A nanobody on a sigma factor surface, one substitution at a time

Picture the surface first: a helical face with greasy leucines and valines, acidic side chains set among them, and a nearby loop that adds an aromatic residue and more leucine. The protein is the RNA polymerase sigma factor 70 region 4 type 2 domain-containing protein from unclassified Chloroflexota, and the chain shown may be one domain of it. Sigma factors help bacterial RNA polymerase find its promoters. The binder is a nanobody, a single antibody domain that reaches its target mainly through three loops, CDR1, CDR2 and CDR3.

Every structure here is a prediction, and every verdict on binding comes from scoring such predictions, not from an experiment.

Both chains are numbered sequentially from their first residue, so the nanobody numbers do not follow an antibody scheme.

The target sequence: MSAYVREAYRLTDRDLVRAAQAGDEHALDALLRALADELLPLASALAGASADADVLVGDTLSRVYERLTDLREPGAASGWARRVLVRRFIDGRRWSLRRPTYRLDAVTVAAELGTRPELIDLRDAVRDLRREDRALLVLHYWQGLSIAECARELGVPDGTAKSRLAKALERLRRRLGEADR

The starting nanobody: DVQLVESGGGLVQPGGSLRLSCAASGRTFVTYVMGWFRQAPGKEREFVVAISLTTTYNDAVSLEGRFTISRDNAKNTVYLQINSLRPEDTAVYYCASGFIGRIRRPGVPGEYQYWGQGTLVTVSS

In silico complex, binder last:
Amino acid sequence: MSAYVREAYRLTDRDLVRAAQAGDEHALDALLRALADELLPLASALAGASADADVLVGDTLSRVYERLTDLREPGAASGWARRVLVRRFIDGRRWSLRRPTYRLDAVTVAAELGTRPELIDLRDAVRDLRREDRALLVLHYWQGLSIAECARELGVPDGTAKSRLAKALERLRRRLGEADR
Amino acid sequence: DVQLVESGGGLVQPGGSLRLSCAASGRTFVTYVMGWFRQAPGKEREFVVAISLTTTYNDAVSLEGRFTISRDNAKNTVYLQINSLRPEDTAVYYCASGFIGRIRRPGVPGEYQYWGQGTLVTVSS
Repeated sequence: MSAYVREAYRLTDRDLVRAAQAGDEHALDALLRALADELLPLASALAGASADADVLVGDTLSRVYERLTDLREPGAASGWARRVLVRRFIDGRRWSLRRPTYRLDAVTVAAELGTRPELIDLRDAVRDLRREDRALLVLHYWQGLSIAECARELGVPDGTAKSRLAKALERLRRRLGEADR
Repeated sequence: DVQLVESGGGLVQPGGSLRLSCAASGRTFVTYVMGWFRQAPGKEREFVVAISLTTTYNDAVSLEGRFTISRDNAKNTVYLQINSLRPEDTAVYYCASGFIGRIRRPGVPGEYQYWGQGTLVTVSS
């Protein structure tokens, strides 16, 4: 994917965030819409099923809405929202009550997300990991946090975060190597 | 506040098709789950179909795939396409919505925060 796509993907900017913080309803709608678009691929990778991903994004947007005025650096809105999403996913309690009988077609939803082949393989492998392991991968590789920062976000000792990440990567390597075979 | 206005109901013959519309006004439309429910005379309100960010929900077995929801974000409108209409589809059809972070069970009416006035669909032989 080209640099043009990444630049277009940066729809959340400082002026939009400031206006939303000041109570501009159009700015708030635009911000939440941009965050939803940004968060959906990550939520899909974490949650697996599309309905669970939608609920996780919605739960995250609810937290962003409640806490937006507490955000001191408007330019950090995207990173902050992604961290909220990961924390909500690890908690698991609010979105796990979904009823499976209401799903229509997971295949159709996956096609609508426009998934690239390498993201599908990685998404499947990541889905099979424990919640804590998935969260570590997202925080470290997608959010760019150091292992120490991941430990603080997860509320565990540094050594625990390091060992969990190593084990998660080993599991991923095995699954992706097996799938290639 | 979100306000919902249904339209498109009316009298139709069995086997026909009908498209209901629900125009939504208010903030953050894209972040709401939109659902259709119906209530036949003497019966409890029942779930038909709902749509969230990327997912549609229905009871395809009991409705036999005859009900399709779609969303037009530019018009803040959701549609319910009803095909192969039957007399038992006669009901008042209600549009409902709620913030996506609050709805865990899209088929449960009590989870939705806003409701339209309803539009009557009558299927006569």

In the starting model, CDR1 lies along the target's first contact helix, where binder Arg27 pairs with the target's Glu25. CDR2 gathers around the target's Asp54, with binder Ser52, Leu53, Thr54 and Thr55 all touching it. CDR3 adds Phe99 against the target's Leu61 and Ser62, Ile100 against Asp54 and Gly58, and Arg104 in a salt bridge with Asp59. This is our first running best.

The first mutant carries p.Leu53Val and p.Thr54Val, both in CDR2. Leu53 packs against the target's Val57 and gives a backbone hydrogen bond to Asp54. Thr54 packs on Leu40 and bonds to Asp54 through both its backbone and its side chain. For the binder carrying the pair, association with the target is predicted to be strongly disfavored relative to the running best, which stays as it is. The model does not place the mutant reliably enough to read new contacts. One plausible reason is that valine at 54 cannot replace threonine's side-chain hydrogen bond, but the two substitutions cannot be separated here.

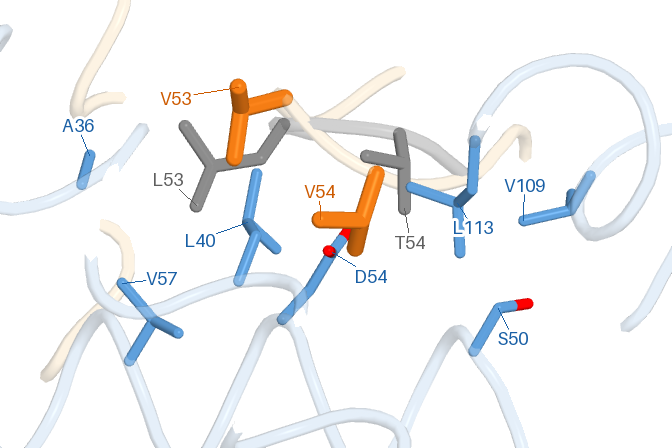
Close-up of p.Leu53Val and p.Thr54Val laid onto the earlier design's pose, old side chains in gray, new ones in orange and target residues, including Leu40, Asp54 and Val57, in blue. The close-ups each come from a single predicted structure, whose polar contacts are dashed; the text goes by what most predictions agree on, which may be fewer bonds.

The next mutant has p.Tyr57Ser, at the far end of CDR2. Tyr57 rests its ring against the target's Ala51. Checked in silico, p.Tyr57Ser looks like a severe binder downgrade, and the running best is unchanged. Again the predicted placement is too uncertain to give contacts for the serine. The likely loss is surface: serine is small and polar, and cannot cover what an aromatic ring covers.

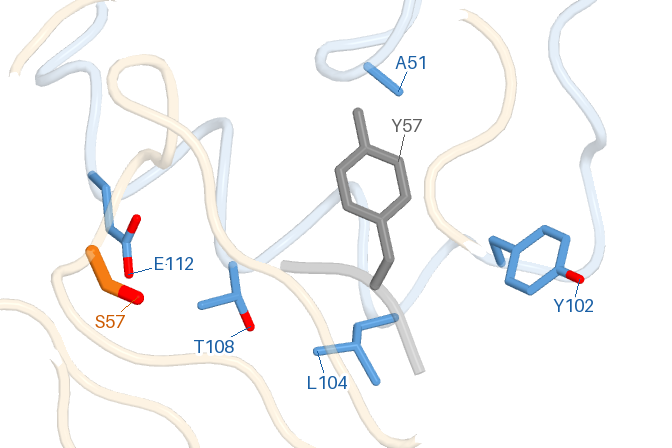
Close-up of p.Tyr57Ser laid onto the earlier design's pose, with target residues including Ala51 and Tyr102.

Now to CDR3, with p.Ile103Val and p.Arg104Tyr together. Ile103 has no lasting contact with the target. Arg104 forms the salt bridge with the target's Asp59 and a side-chain hydrogen bond to the backbone of Arg94. The pair is expected to leave the complex about as strong as before, so the running best is kept. Val103 still makes no lasting contact, and Tyr104 only grazes the target's Asp59 and Arg99, while binder Thr31 gains packing on the target's Arg33. Perhaps the salt bridge contributes little overall, or the new packing offsets its loss.

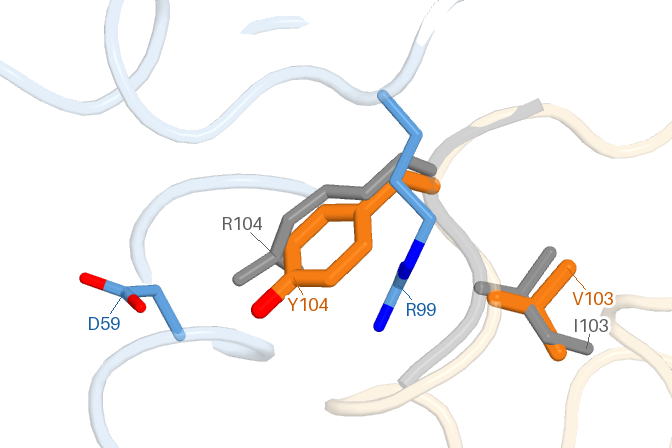
Close-up of p.Ile103Val and p.Arg104Tyr, with the old binder laid onto the new pose and the target's Asp59 and Arg99 drawn.

Back in CDR2, the next mutant carries p.Thr56Phe. Thr56 has only a glancing contact with the target's Leu104. For this binder, p.Thr56Phe is predicted to hinder binding, and the running best stands. The phenylalanine's position is not modelled with enough confidence to list its contacts. Its bulk may be hard to fit where a small threonine sat, though the model cannot show that.

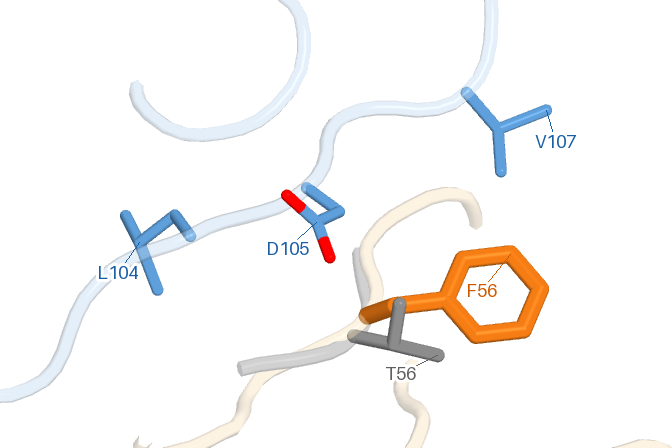
Close-up of p.Thr56Phe with the target's Leu104, Asp105 and Val107.

The next mutant joins two loops: p.Thr31Leu in CDR1 and p.Ser52Tyr in CDR2. Thr31 lightly touches the target's Leu32 and Leu61. Ser52 packs on Asp54 and hydrogen-bonds to it. For the binder carrying both, association with the target is predicted to be favored over the running best, so this mutant takes its place. Leu31 now packs firmly on Leu32 and Leu61, and Tyr52 covers Asp54 and Val55. The whole pose shifts: binder Thr28 moves from the target's Asp29 to Leu28 and Tyr65, Thr54 leaves Leu40, and Thr55 loses its bond to the backbone of Ser50. A reasonable inference is that added nonpolar and aromatic surface suits this greasy patch, but the pair shares the credit.

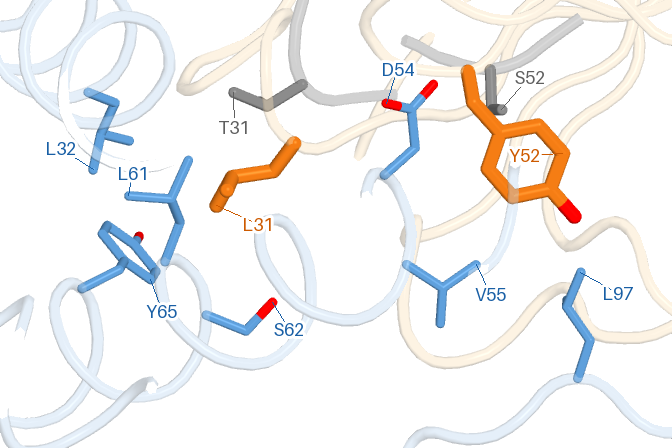
Close-up of p.Thr31Leu and p.Ser52Tyr, with target residues including Leu32, Asp54, Val55 and Leu61.

On that new background comes p.Thr54Arg. Thr54 bonds to the target's Asp54 through both backbone and side chain. Checked in silico, p.Thr54Arg looks like a wash, and the running best does not change. The arginine keeps the backbone bond, forms a salt bridge with the target's Asp37 and packs on Leu40. The charged contact probably makes up for the lost side-chain bond without adding to it.

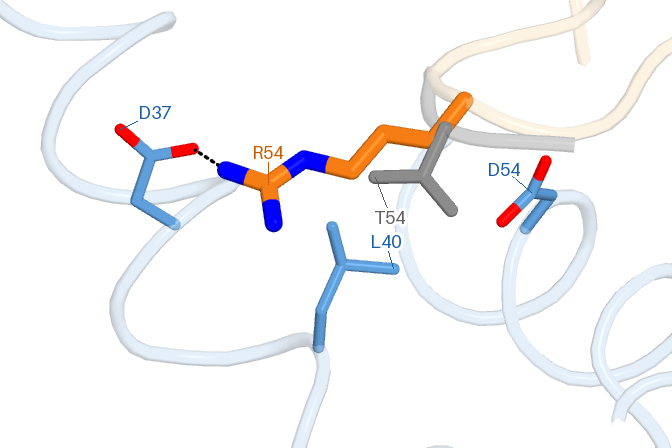
Close-up of p.Thr54Arg with the target's Asp37, Leu40 and Asp54.

The next mutant pairs p.Thr56Ile with p.Tyr57His. In the current pose, neither Thr56 nor Tyr57 holds a lasting contact with the target. Together they are expected to leave the complex with the target unchanged, and the running best remains. Ile56 brushes the target's Tyr102, and His57 packs on Ala51. Binder Thr54 regains Leu40, while Thr28 loses a backbone hydrogen bond to Asp29. Histidine is still aromatic, which may be why it is tolerated at 57 where serine is not, although the two were tried on different backgrounds.

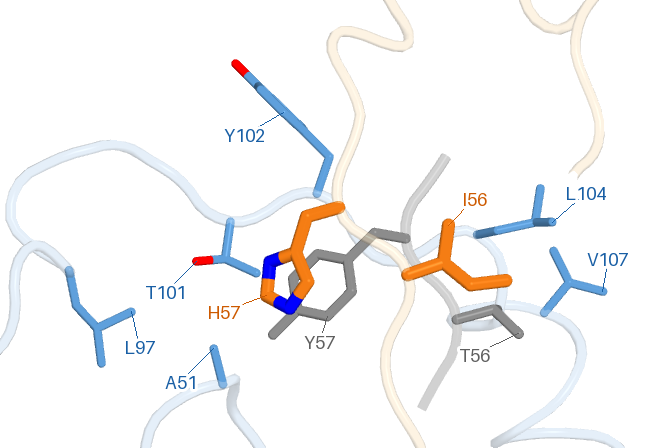
Close-up of p.Thr56Ile and p.Tyr57His, with target residues including Ala51, Leu97 and Tyr102.

In CDR1, the next substitution is p.Phe29Leu. Phe29 makes slight contact with the target's Asp29. For this binder, p.Phe29Leu is predicted to be binding-neutral, so the running best is retained. Leu29 has no lasting contact of its own. Around it, binder Thr28 trades its packing on Leu28 and its backbone bond to Asp29 for side-chain bonding and packing at Asp29. Arg27 no longer packs on Glu25, and Tyr57 reaches Leu97. These gains and losses seem to balance.

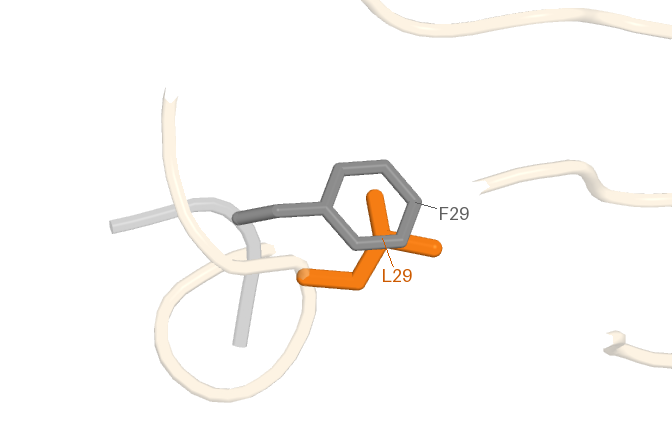
Close-up of p.Phe29Leu, where no target residue is close enough to be drawn.

In CDR3, the next mutant has p.Phe99His. In the running best, Phe99 no longer holds any lasting contact with the target. The binder carrying p.Phe99His is predicted to associate more favorably than the running best, and it becomes the new one. His99 hydrogen-bonds to the target's Ser62, while binder Arg27 loses its salt bridge with Glu25. The gain plausibly comes from polarity, since histidine can form a side-chain hydrogen bond and phenylalanine cannot.

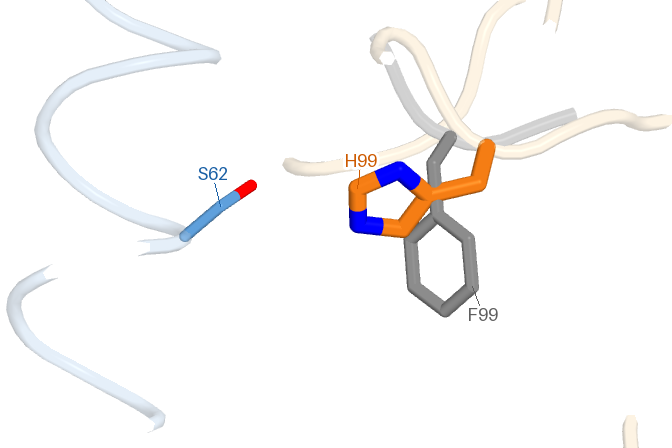
Close-up of p.Phe99His with the target's Ser62.

CDR2 again, with p.Leu53Val and p.Thr55Val. Leu53 packs on the target's Leu40, Asp54 and Val57 and gives a backbone bond to Asp54. Thr55 packs on Ser50 and Ala51 and bonds to Asp54 through both backbone and side chain. Checked in silico, the pair looks like a severe binder downgrade, and the running best holds. Both valines keep their backbone bonds to Asp54, but Val53 no longer reaches Leu40 or Val57, and Val55 has no side-chain hydrogen bond. Lost greasy reach and lost polarity both fit the result, and this mutant cannot say which matters more.

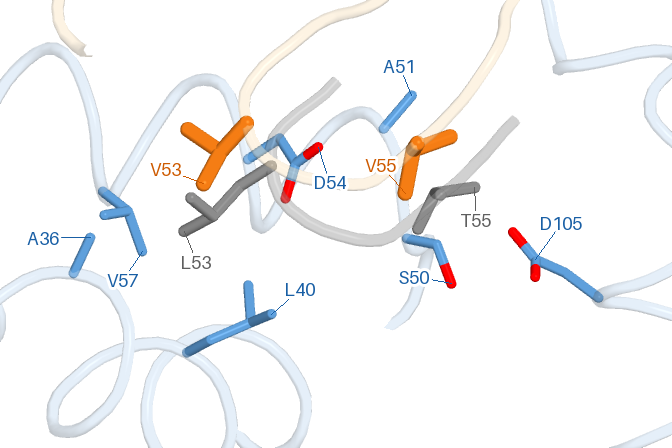
Close-up of p.Leu53Val and p.Thr55Val, with target residues including Leu40, Ser50, Asp54 and Val57.

Near the end of CDR3 comes p.Glu111Asp. Glu111 makes no lasting contact with the target. The substitution is expected to leave the complex essentially unchanged, so the running best is kept. Asp111 makes no contact either. The charge is the same and the side chain slightly shorter, so little change is unsurprising.

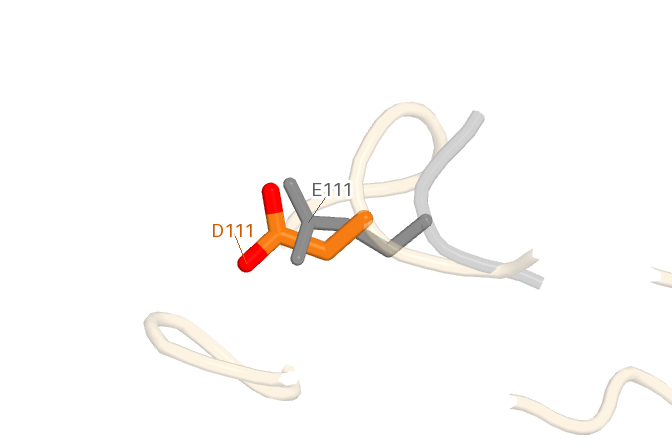
Close-up of p.Glu111Asp, where no target residue is close enough to be drawn.

Next is p.Val33Leu, at the end of CDR1. Val33 does not hold on to the target directly. For this binder, p.Val33Leu is predicted to help binding, and it becomes the running best. Leu33 does not touch the target steadily either; the changes are in its neighbors. Binder Val30 moves from Arg33 to Leu61, Leu31 adds Tyr65, and Tyr52 trades Val55 for Gly58, while Leu53 loses its backbone bond to Asp54. The bulkier leucine may act by settling the nearby loops, but the contacts do not prove it.

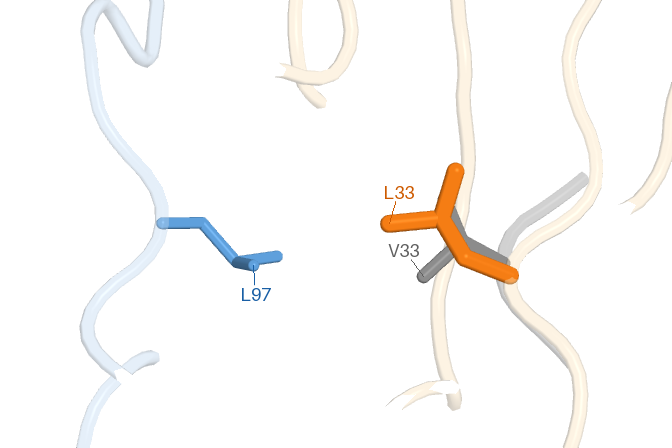
Close-up of p.Val33Leu with the target's Leu97.

On this background, p.Glu111Asp comes up again. Glu111 is still out of lasting contact. For the binder carrying it, association with the target is predicted to be on par with the running best, which stays. Asp111 also remains free of the target, and the conserved charge again fits a neutral result.

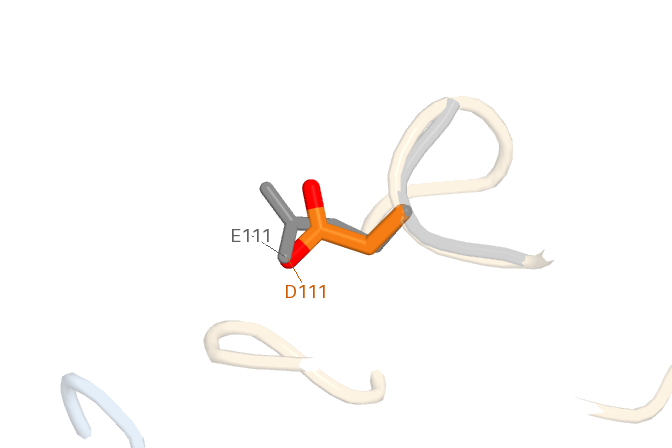
Close-up of p.Glu111Asp, with the old binder laid onto the new pose and no target residue close enough to be drawn.

The following mutant carries p.Leu33Ala and p.Thr56Val. Leu33 has no direct hold on the target, and Thr56 just grazes Tyr102. Checked in silico, the pair looks like a severe binder downgrade, and the running best is unchanged. Ala33 makes no lasting contact, and Val56 only grazes Val107. The pose shifts: His99 gains a bond to Ser62, but Val30 loses Leu61, Leu31 loses Ser62 and Tyr52 loses Gly58. Shrinking residue 33 may leave those loops less well supported, though p.Thr56Val could share the blame.

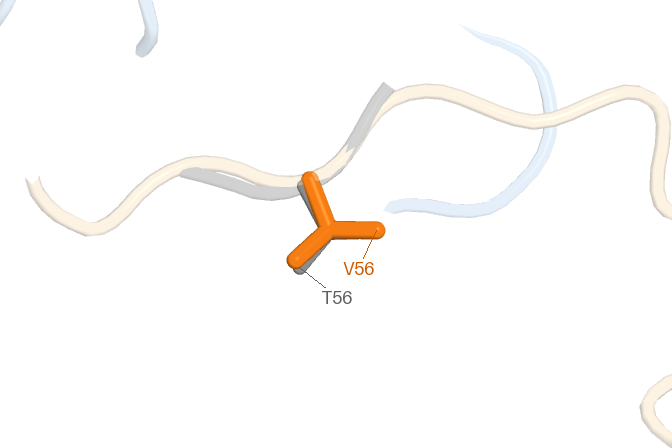
Close-up of p.Thr56Val, with the old binder laid onto the new pose and no target residue close enough to be drawn.

Then p.Tyr52Val, alone. Tyr52 packs on the target's Asp54 and Gly58. The substitution is expected to weaken the complex greatly, and the running best is kept. Val52 still packs on Asp54 but loses Gly58. Binder Tyr57 gains Ala51 and Ile100 gains Val55, while Arg27 loses its hydrogen bond to Tyr65 and Val30 loses Leu61. The smaller, non-aromatic side chain probably covers too little of the target.

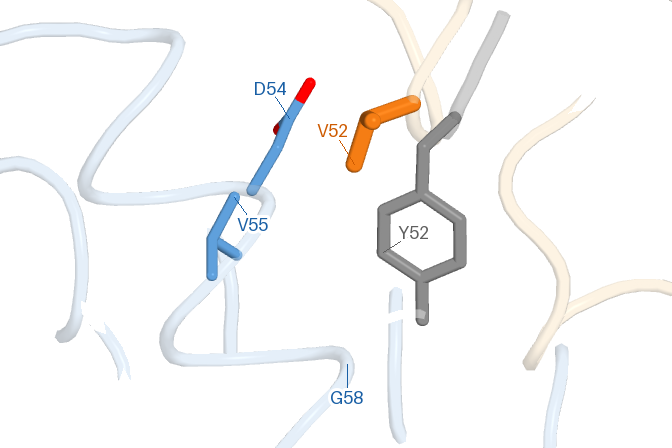
Close-up of p.Tyr52Val with the target's Asp54, Val55 and Gly58.

So the overall best is the design carrying p.Thr31Leu, p.Val33Leu, p.Ser52Tyr and p.Phe99His. It is predicted to bind far better than the starting nanobody, with moderate confidence in its modelled interface.

The final nanobody: DVQLVESGGGLVQPGGSLRLSCAASGRTFVLYLMGWFRQAPGKEREFVVAIYLTTTYNDAVSLEGRFTISRDNAKNTVYLQINSLRPEDTAVYYCASGHIGRIRRPGVPGEYQYWGQGTLVTVSS

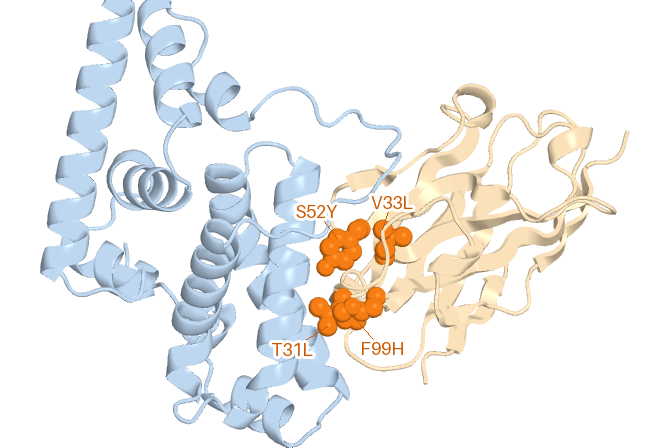
The whole final complex, target in pale blue and binder in pale orange, with the side chains that differ from the start shown as orange spheres.

What does this target want from a binder? The predictions favor a greasy CDR1: in the final model, Val30 and Leu31 lie against the target's Leu32 and Leu61. They also favor leucine at 33, which helps without touching the target. In CDR2, keep a large aromatic at 52, where valine alone costs a great deal. Keep leucine at 53 and threonine at 55, with the caution that their valine replacements were only tested in pairs. Position 54 should be able to engage an acidic target residue: threonine and arginine both serve, while valine appears only in a failing pair. At 57, keep an aromatic side chain and avoid serine. At 56, avoid phenylalanine.

In CDR3, histidine is favored over phenylalanine at 99, although its bond to Ser62 is not among the final model's contacts, so the reason remains open. Positions 29 and 111 tolerate the conservative changes tried, and 103 and 104 tolerate theirs as a pair. Above all, avoid trimming the side chains that cover the greasy helical face or removing the polar groups that meet Asp54.